Fitting a nanobody to a stress protein from Actinomycetes

How can one binder satisfy a surface that is both greasy and charged? This site, on a stress protein from Actinomycetes, sets a strand rich in isoleucine and leucine among several arginines. A partner must cover the nonpolar side chains and pair with the backbone without stranding a charge.

Target sequence: MIRNVVVGRVREGVPAEAIERGLQALRDLTVDGVDFRLVAGLDLGLREGGASFAITGDFVDEDAYRTYDLDAEHNRIRAEMFAPISEIILRVQFRLPD

Starting nanobody: QVQLVESGGGLVQAGGSLRLSCAASGRTYSVDGYGWFRQAQGKEREFVATINVGTRVTYYTNSVKGRFTISRDDATNTVYLQMNSLKPEDTAIYYCAAAEVEIYLDNPPPSLYSYWGQGTQVTVSS

Computed backbone of the complex, before any changes:
């Protein structure tokens, strides 16, 4: 089991509604032949100067993650809904304990 | 480990064109963006252009907008910089760079890029 973690920072002045539209599009996304559980949310503002949103997804293996990562609709959402509002987006993938 | 190898540099007359290539190899699936930087003699390395892999979003420094085009061929993992209407002030060593973060900044600092090529010299004579 692999967990993908995405942390992004948006441009100054971007309203929470714009971020949430992108997060909801990802929550609604399905990718043929890949089962994944996606959880996403806005930063709570508990620290200053941090990120704006986070996304986690759990995949059975690396091939499942790569199929999701390369999916055309997934990447359309990134390009149309996240790229225009974002400054930097970071990703990390790690293995979950069995 | 990502290896970047530039080619296509050389001497060209002002107003001319040149196409730089950057062949990327190794663990390139982790690369979110490629960029071109340049360094003129006695100056700091400066941003020229960047392209995001998945989103294909591009950014250019103001002095090259309309003259330079960054592109990427997915099949060959090759990044290009098409340079048109070249000026003497474009003379520099051009470096290909790769980042493992998505960068949507107009003037990203070199520190965001983890891998660098050896550079290729471009000389524009007046």
């Amino acid at each position: 089991m692999i967990r993908n973690v995405v942390v992004g920072r948006v441009r100054e002045g971007v309203p929470a509604e714009a971020i949430e539209r992108g997060l909801q599009a990802l929550r609604d996304l399905t990718v043929d032949g890949v089962d994944f559980r996606l959880v996403a949310g806005l930063d709570l503002g508990l620290r200053e100067g941090g990120a704006s949103f986070a996304i986690t997804g759990d995949f059975v293996d690396e091939d499942a993650y790569r199929t999701y990562d390369l999916d055309a609709e997934h990447n359309r959402i990134r390009a149309e809904m996240f790229a225009p509002i974002s400054e930097i987006i970071l990703r990390v993938q790690f293995r979950l304990p069995d | 480990q990502v290896q970047l190898v530039e080619s296509g540099g050389g001497l060209v007359q002002a107003g001319g064109s040149l196409r730089l290539s950057c062949a990327a190899s190794g663990r390139t699936y982790s690369v979110d963006g490629y960029g071109w930087f340049r360094q003129a003699q006695g100056k700091e390395r400066e941003f020229v252009a960047t392209i995001n892999v998945g989103t294909r979003v591009t950014y250019y420094t103001n002095s090259v907008k309309g003259r330079f085009t960054i592109s990427r061929d997915d099949a060959t993992n090759t990044v290009y910089l098409q340079m048109n209407s070249l000026k003497p002030e474009d003379t520099a060593i051009y470096y290909c760079a790769a980042a493992e973060v998505e960068i949507y900044l107009d003037n990203p600092p070199p520190s965001l890029y983890s891998y660098w090529g050896q550079g290729t010299q471009v000389t524009v004579s007046s």

Numbering is sequential along each chain. All structures and binding outcomes here are computed, not measured.

The nanobody's CDR3 loop lies along the target's strand from Glu87 to Arg91. CDR2 faces the helix bearing Arg78 and Ala79, and CDR1 reaches the target's Arg66. Each round edits the nanobody and is compared with the best design so far, the incumbent.

Round 1. Q: What do Y29F and E102D do? The binder's Tyr29 rests against target Arg66, while its Glu102 forms salt bridges with Arg78 and Arg91 and meets Ile89 through packing and backbone hydrogen bonding. A: The design is predicted to bind better and becomes the incumbent. Phe29 and Asp102 keep all those contacts. The shorter acid may hold its charge between the arginines with less flexibility to lose, though either edit could be responsible.

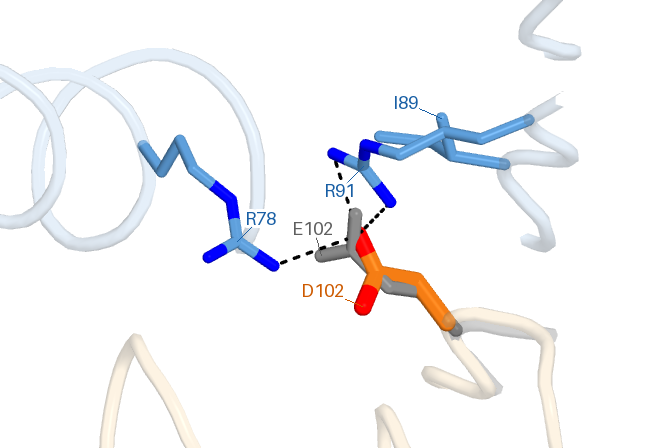
E102D beside target Arg78, Ile89 and Arg91, with the old side chain gray, the new one orange and the target's residues blue. Here and below, any dashes link polar atoms that lie close in one sampled model; the text goes by what most predictions agree on, which may be fewer bonds.

Round 2. Q: How do R27G and V101L fare, given that binder Arg27 sits near target Arg66 and binder Val101 leans on target Leu90? A: Computed binding goes up, and both edits are carried forward. Gly27 makes no lasting contact, while Leu101 reaches Ile88 as well as Leu90. Relief of repulsion between arginines and fuller cover of the nonpolar strand are both plausible causes.

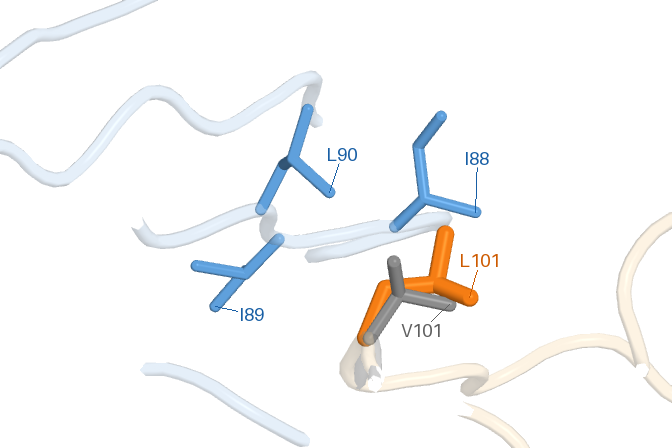
V101L with target Ile88, Ile89 and Leu90.

Round 3. Q: What follows from F29D and L101R, where binder Phe29 lies against target Arg66 and binder Leu101 covers Ile88 and Leu90? A: The modelled interface deteriorates, so the incumbent stays. Asp29 only grazes Arg66, forming no salt bridge. Arg101 keeps Leu90 but loses Ile88, which binder Leu112 now touches. Charged groups probably substitute poorly for nonpolar packing at one or both positions.

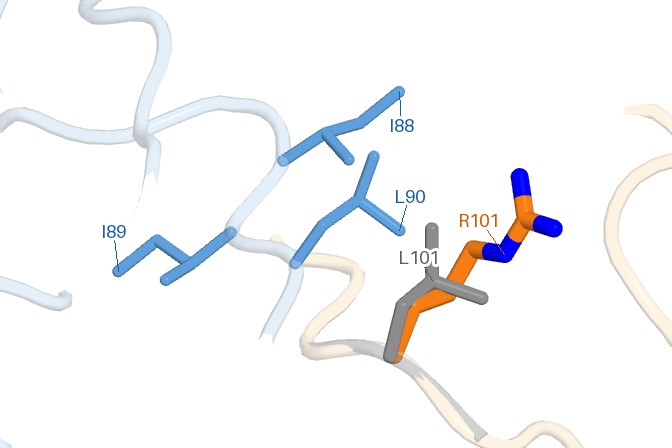
L101R with target Ile88, Ile89 and Leu90.

Round 4. Q: What about F29M and Y59D? Binder Phe29 contacts target Arg66, and binder Tyr59 hydrogen-bonds to target Arg11. A: This pair is predicted to bind better and makes the new incumbent. Met29 stays against Arg66, while Asp59 has no stable partner. Elsewhere, binder Val57 settles onto Ala79 and binder Leu105 gains a backbone hydrogen bond with Glu87. A small reseating of the loops may outweigh the lost bond to Arg11.

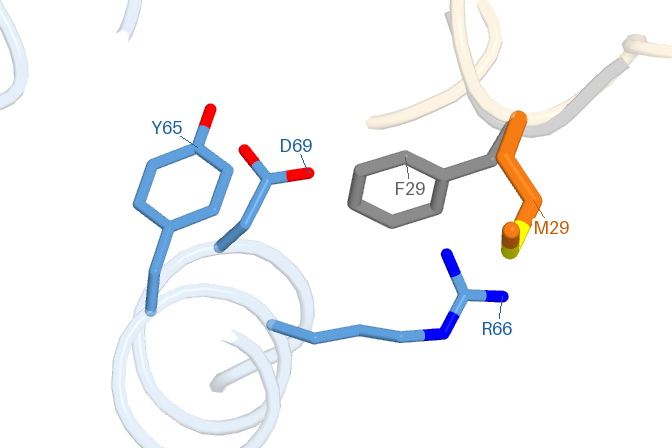
F29M with target Tyr65, Arg66 and Asp69.

Round 5. Q: What happens with N52V and L105Q? Binder Asn52 brushes target Arg78, and binder Leu105 touches Glu87 and Ile88 besides its backbone bond to Glu87. A: Computed binding holds about level, and the incumbent stays. Val52 still brushes Arg78, and Gln105 loses only Ile88. The binder's Tyr104 stops packing against Glu87, but its Val57 reaches Ala83 and its Asp106 forms a salt bridge with Arg11. These gains and losses may cancel.

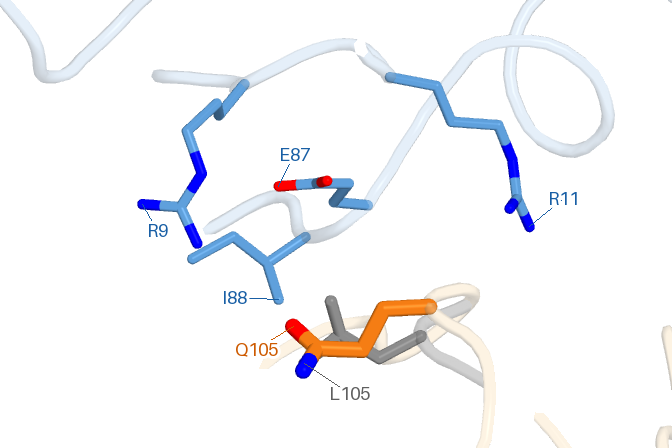
L105Q with target Arg9, Arg11, Glu87 and Ile88.

Round 6. Q: What do L101V and D102E do, with binder Leu101 now resting on target Leu90 and binder Asp102 bridging Arg78 and Arg91? A: The design is predicted to bind far worse. Yet Glu102 keeps every contact, Val101 touches Ile88 and Leu90, and binder Leu112 gains Ile88. The contacts do not explain the drop, though reversing two earlier edits suggests that at least one of them matters.

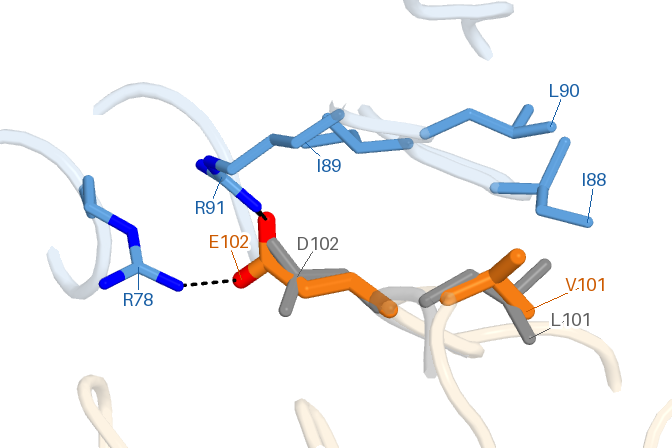
D102E and L101V with target Arg78, Ile88, Ile89, Leu90 and Arg91.

Round 7. Q: How does D102E fare alongside L105W? Binder Asp102 holds target Arg78 and Arg91, and binder Leu105 lies against Glu87 and Ile88. A: Computed binding goes down steeply. Glu102 retains both salt bridges, and Trp105 keeps the backbone bond and Ile88 but no longer packs against Glu87. Glutamate is shared with the previous round, which casts suspicion on its extra length, although tryptophan's bulk could also contribute.

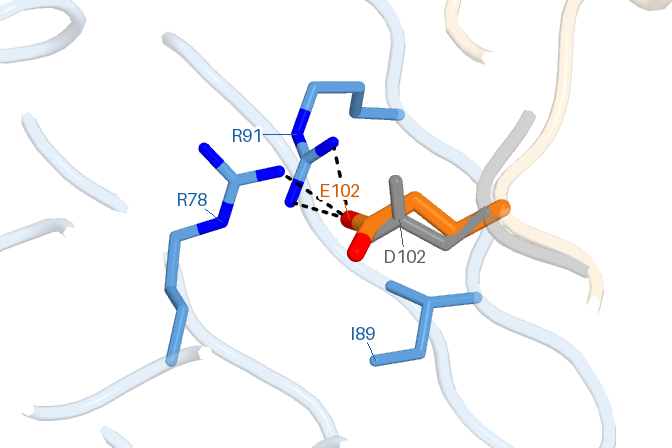
D102E with target Arg78, Ile89 and Arg91.

Round 8. Q: What comes of I103H and D106W, where binder Ile103 skims target Glu87 and binder Asp106 skims Arg11? A: The modelled interface deteriorates sharply. His103 grazes Glu87 and Ile88, Trp106 finds no lasting partner, and binder Leu105 loses its backbone bond to Glu87. Even residues that hardly meet the target may help shape the loop for strand pairing.

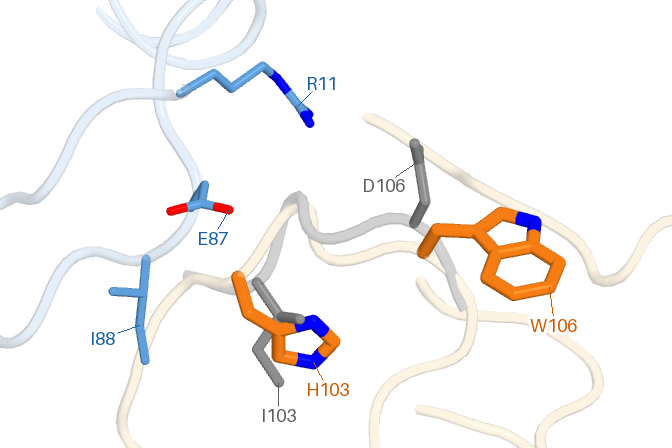
D106W and I103H with target Arg11, Glu87 and Ile88.

Round 9. Q: What about I103V and L105A? Binder Ile103 lightly touches target Glu87, while binder Leu105 contacts Glu87 and Ile88. A: Predicted binding is essentially unchanged, and neither edit is kept. Val103 behaves like isoleucine, and Ala105 gives up Ile88 but preserves the backbone bond. Binder Val57 again reaches Ala83, and binder Asp106 bridges to Arg11. The leucine side chain seems dispensable, perhaps because these contacts compensate.

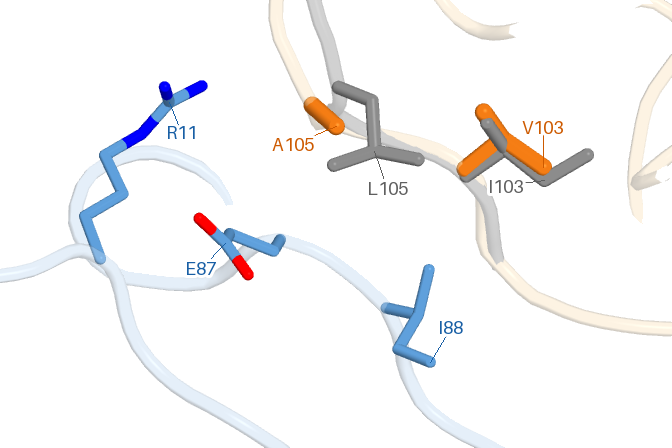
L105A and I103V with target Arg11, Glu87 and Ile88.

Round 10. Q: What do N52W and V57W do in CDR2, where Asn52 brushes target Arg78 and Val57 sits on target Ala79? A: A large fall in computed binding follows. Trp52 holds no contact, Trp57 lies on Ala83 and Pro84 instead of Ala79, and binder Leu105 loses its backbone bond to Glu87. Added bulk beside the helix may shift the nanobody enough to disturb CDR3.

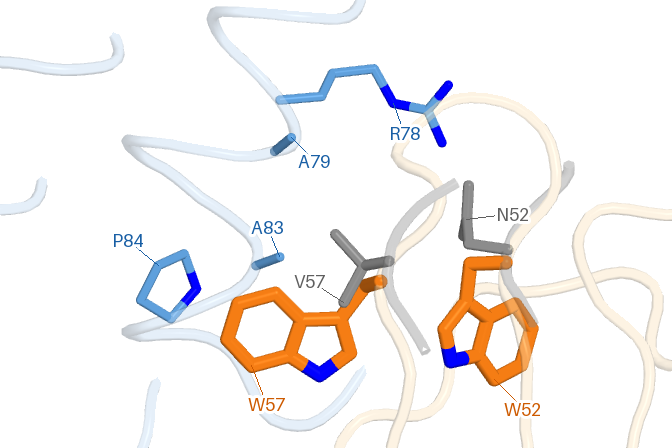
V57W and N52W with target Arg78, Ala79, Ala83 and Pro84.

Round 11. Q: How do Y104F and L105R fare? Binder Tyr104 lies against target Ala83, Ser86 and Glu87, with backbone hydrogen bonds to Arg11 and Glu87, and binder Leu105 touches Glu87 and Ile88. A: The modelled interface is about as good as the incumbent, which stays. Phe104 keeps both bonds and trades packing against Glu87 for Ile89. Arg105 loses Ile88, while binder Asp106 pairs with Arg11. The tyrosine hydroxyl appears unnecessary, consistent with hydrogen bonds that use the backbone.

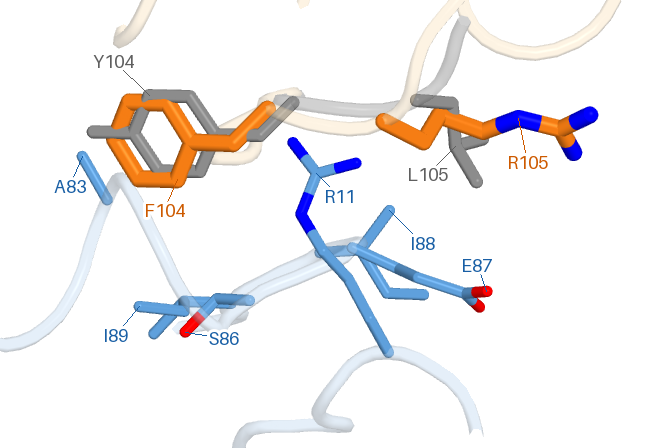
Y104F and L105R with target Arg11, Ala83, Ser86, Glu87, Ile88 and Ile89.

Round 12. Q: What happens with G54S and Y104W? Binder Gly54 just meets target Asn75 and Arg78, and binder Tyr104 nestles among Ala83, Ser86 and Glu87. A: The variant is predicted to bind far worse. It cannot be placed reliably on the target, so its contacts are unknown. Tryptophan may overfill a space that accepts a single ring, or position 54 may have no room for a side chain.

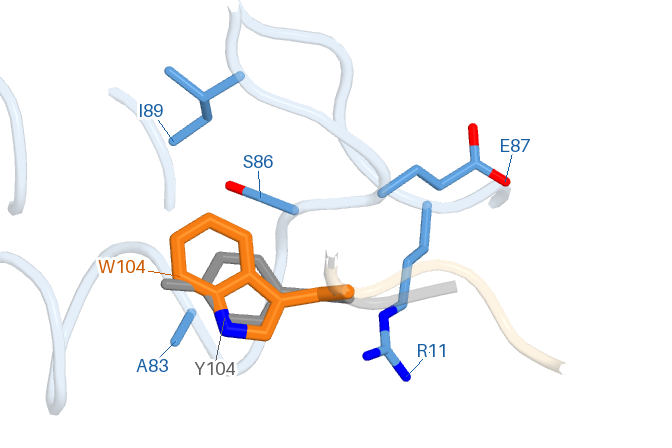
Y104W with target Arg11, Ala83, Ser86, Glu87 and Ile89.

Round 13. Q: What follows from N52E and L101F, with binder Asn52 at the fringe of target Arg78 and binder Leu101 on Leu90? A: Computed binding goes down a long way. Glu52 forms no salt bridge, while Phe101 touches both Ile88 and Leu90. The contacts alone do not account for this, though a rigid ring may fit awkwardly or the unpaired acid may be costly.

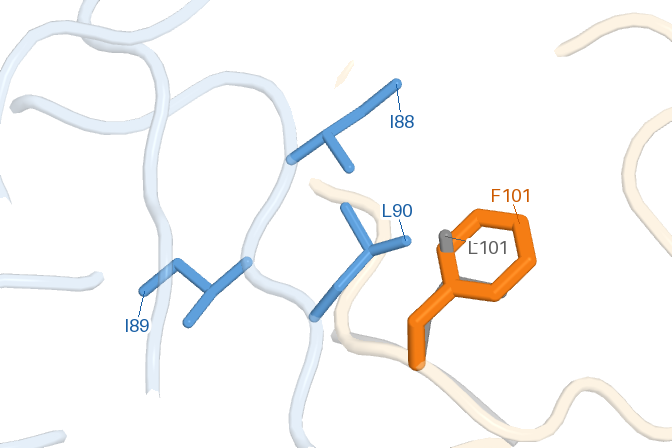
L101F with target Ile88, Ile89 and Leu90.

Round 14. Q: What about N52T and D102L? Binder Asn52 grazes target Arg78, and binder Asp102 pairs with both Arg78 and Arg91. A: Here the modelled interface deteriorates greatly. Thr52 drops out of contact. Leu102 keeps the packing and backbone bond with Ile89, which binder Tyr104 now also touches, but both salt bridges vanish. Leaving the arginines without their counter-charge is the likeliest cause.

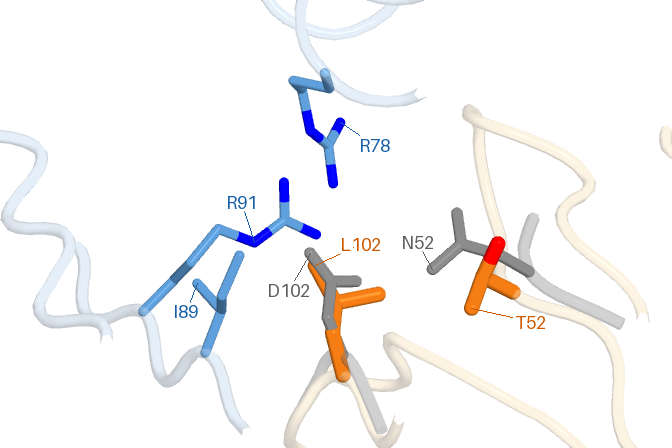
D102L and N52T with target Arg78, Ile89 and Arg91.

Round 15. Q: How do G54I and D102N fare, where binder Gly54 skirts target Asn75 and Arg78 and binder Asp102 bridges Arg78 and Arg91? A: Predicted binding is much worse, and no trustworthy arrangement of the complex emerges. Asparagine has aspartate's size without its charge, while isoleucine could crowd the helix. Either might dislodge the nanobody.

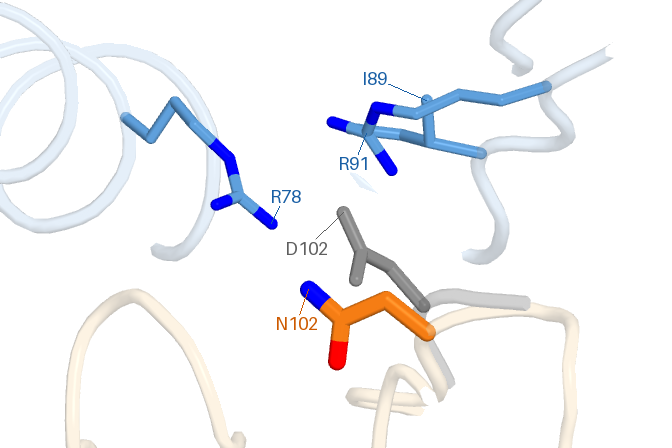
D102N, laid onto the earlier design's pose, with target Arg78, Ile89 and Arg91.

Round 16. Q: What do T55R and I103T do? Binder Thr55 rests on target Arg78 and Ala79, and binder Ile103 has a glancing contact with Glu87. A: Computed binding goes down heavily, and the nanobody's position becomes uncertain. A long, positive side chain beside Arg78 could cause both crowding and repulsion, though a contribution from Thr103 cannot be excluded.

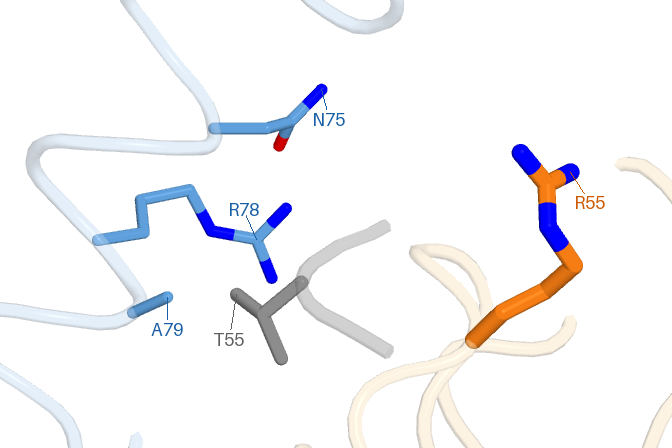
T55R, laid onto the earlier design's pose, with target Asn75, Arg78 and Ala79.

Round 17. Q: What comes of L101H and I103V, with binder Leu101 against target Leu90 and binder Ile103 skimming Glu87? A: This design is predicted to bind far worse. His101 touches Ile88 and Leu90, Val103 still skims Glu87, and binder Asp106 gains the salt bridge to Arg11. Since Val103 was tolerated in round 9, the likelier cause is a polar ring on a nonpolar patch.

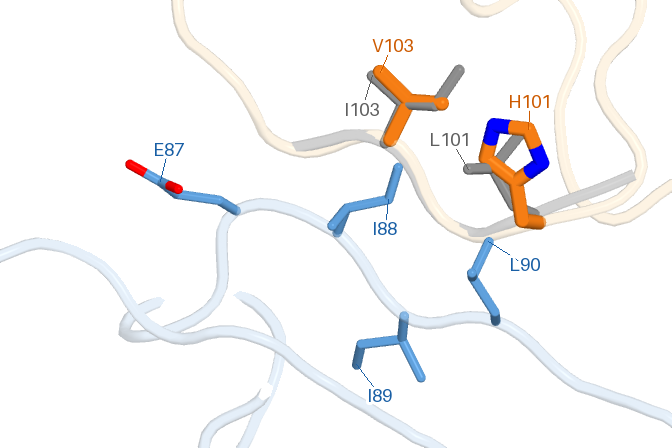
L101H and I103V with target Glu87, Ile88, Ile89 and Leu90.

Round 18. Q: What happens with M29D and D102E? Binder Met29 lies along target Arg66, and binder Asp102 holds Arg78 and Arg91. A: The modelled interface deteriorates, and the incumbent stays. Asp29 loses Arg66, Glu102 keeps its contacts, and binder Tyr104 no longer packs against Glu87. Both new residues have appeared in earlier setbacks, so each may contribute.

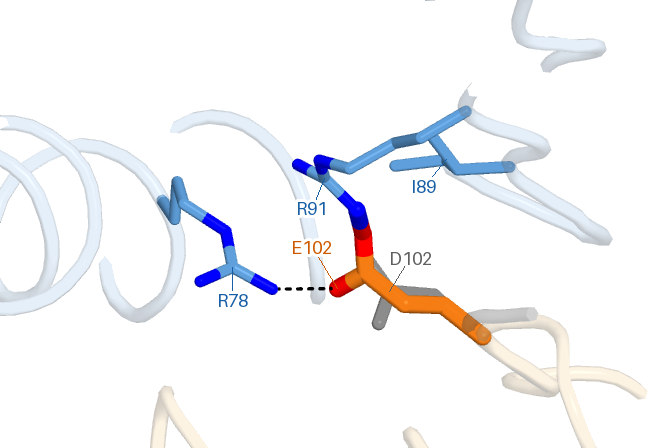
D102E with target Arg78, Ile89 and Arg91.

The best design overall comes from round 4 and carries R27G, Y29M, Y59D, V101L and E102D. It is predicted to bind far better than the starting nanobody, with a confidently modelled interface.

Final sequence: QVQLVESGGGLVQAGGSLRLSCAASGGTMSVDGYGWFRQAQGKEREFVATINVGTRVTDYTNSVKGRFTISRDDATNTVYLQMNSLKPEDTAIYYCAAAELDIYLDNPPPSLYSYWGQGTQVTVSS

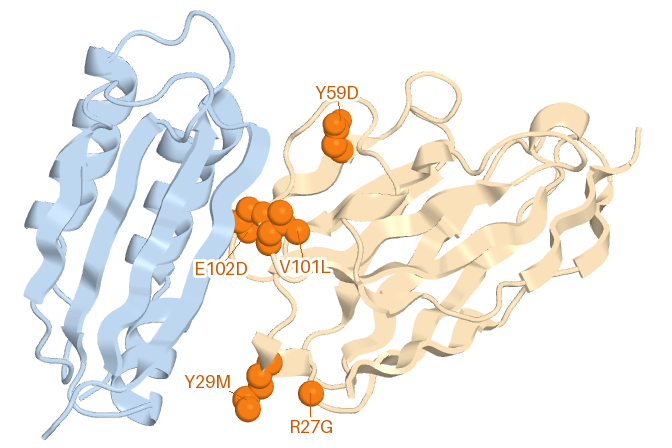
The whole final complex, with the target pale blue, the binder pale orange and the side chains that differ from the start as orange spheres.

What does this target want from a binder? Because the edits come in pairs, individual preferences are inferences. The predictions favor a CDR3 whose backbone pairs with the target's strand, binder position 102 with Ile89 and positions 104 and 105 with Glu87. At 102 they favor aspartate, bridging target Arg78 and Arg91, over glutamate or a neutral residue. Leucine suits 101, against target Leu90, and tyrosine or phenylalanine suits 104. Position 105 is more forgiving, accepting alanine, glutamine or arginine.

Outside CDR3, the predictions favor methionine at binder position 29 against target Arg66, with no positive charge at 27. Along the target's helix they favor compact binder residues: Gly54, Thr55 and Val57. They disfavor designs with rings or arginine at 101, arginine at 55, or tryptophan at any position tried. An acid placed near a target arginine does not guarantee a salt bridge, as binder positions 29 and 52 show, and extra contacts do not guarantee better predicted binding.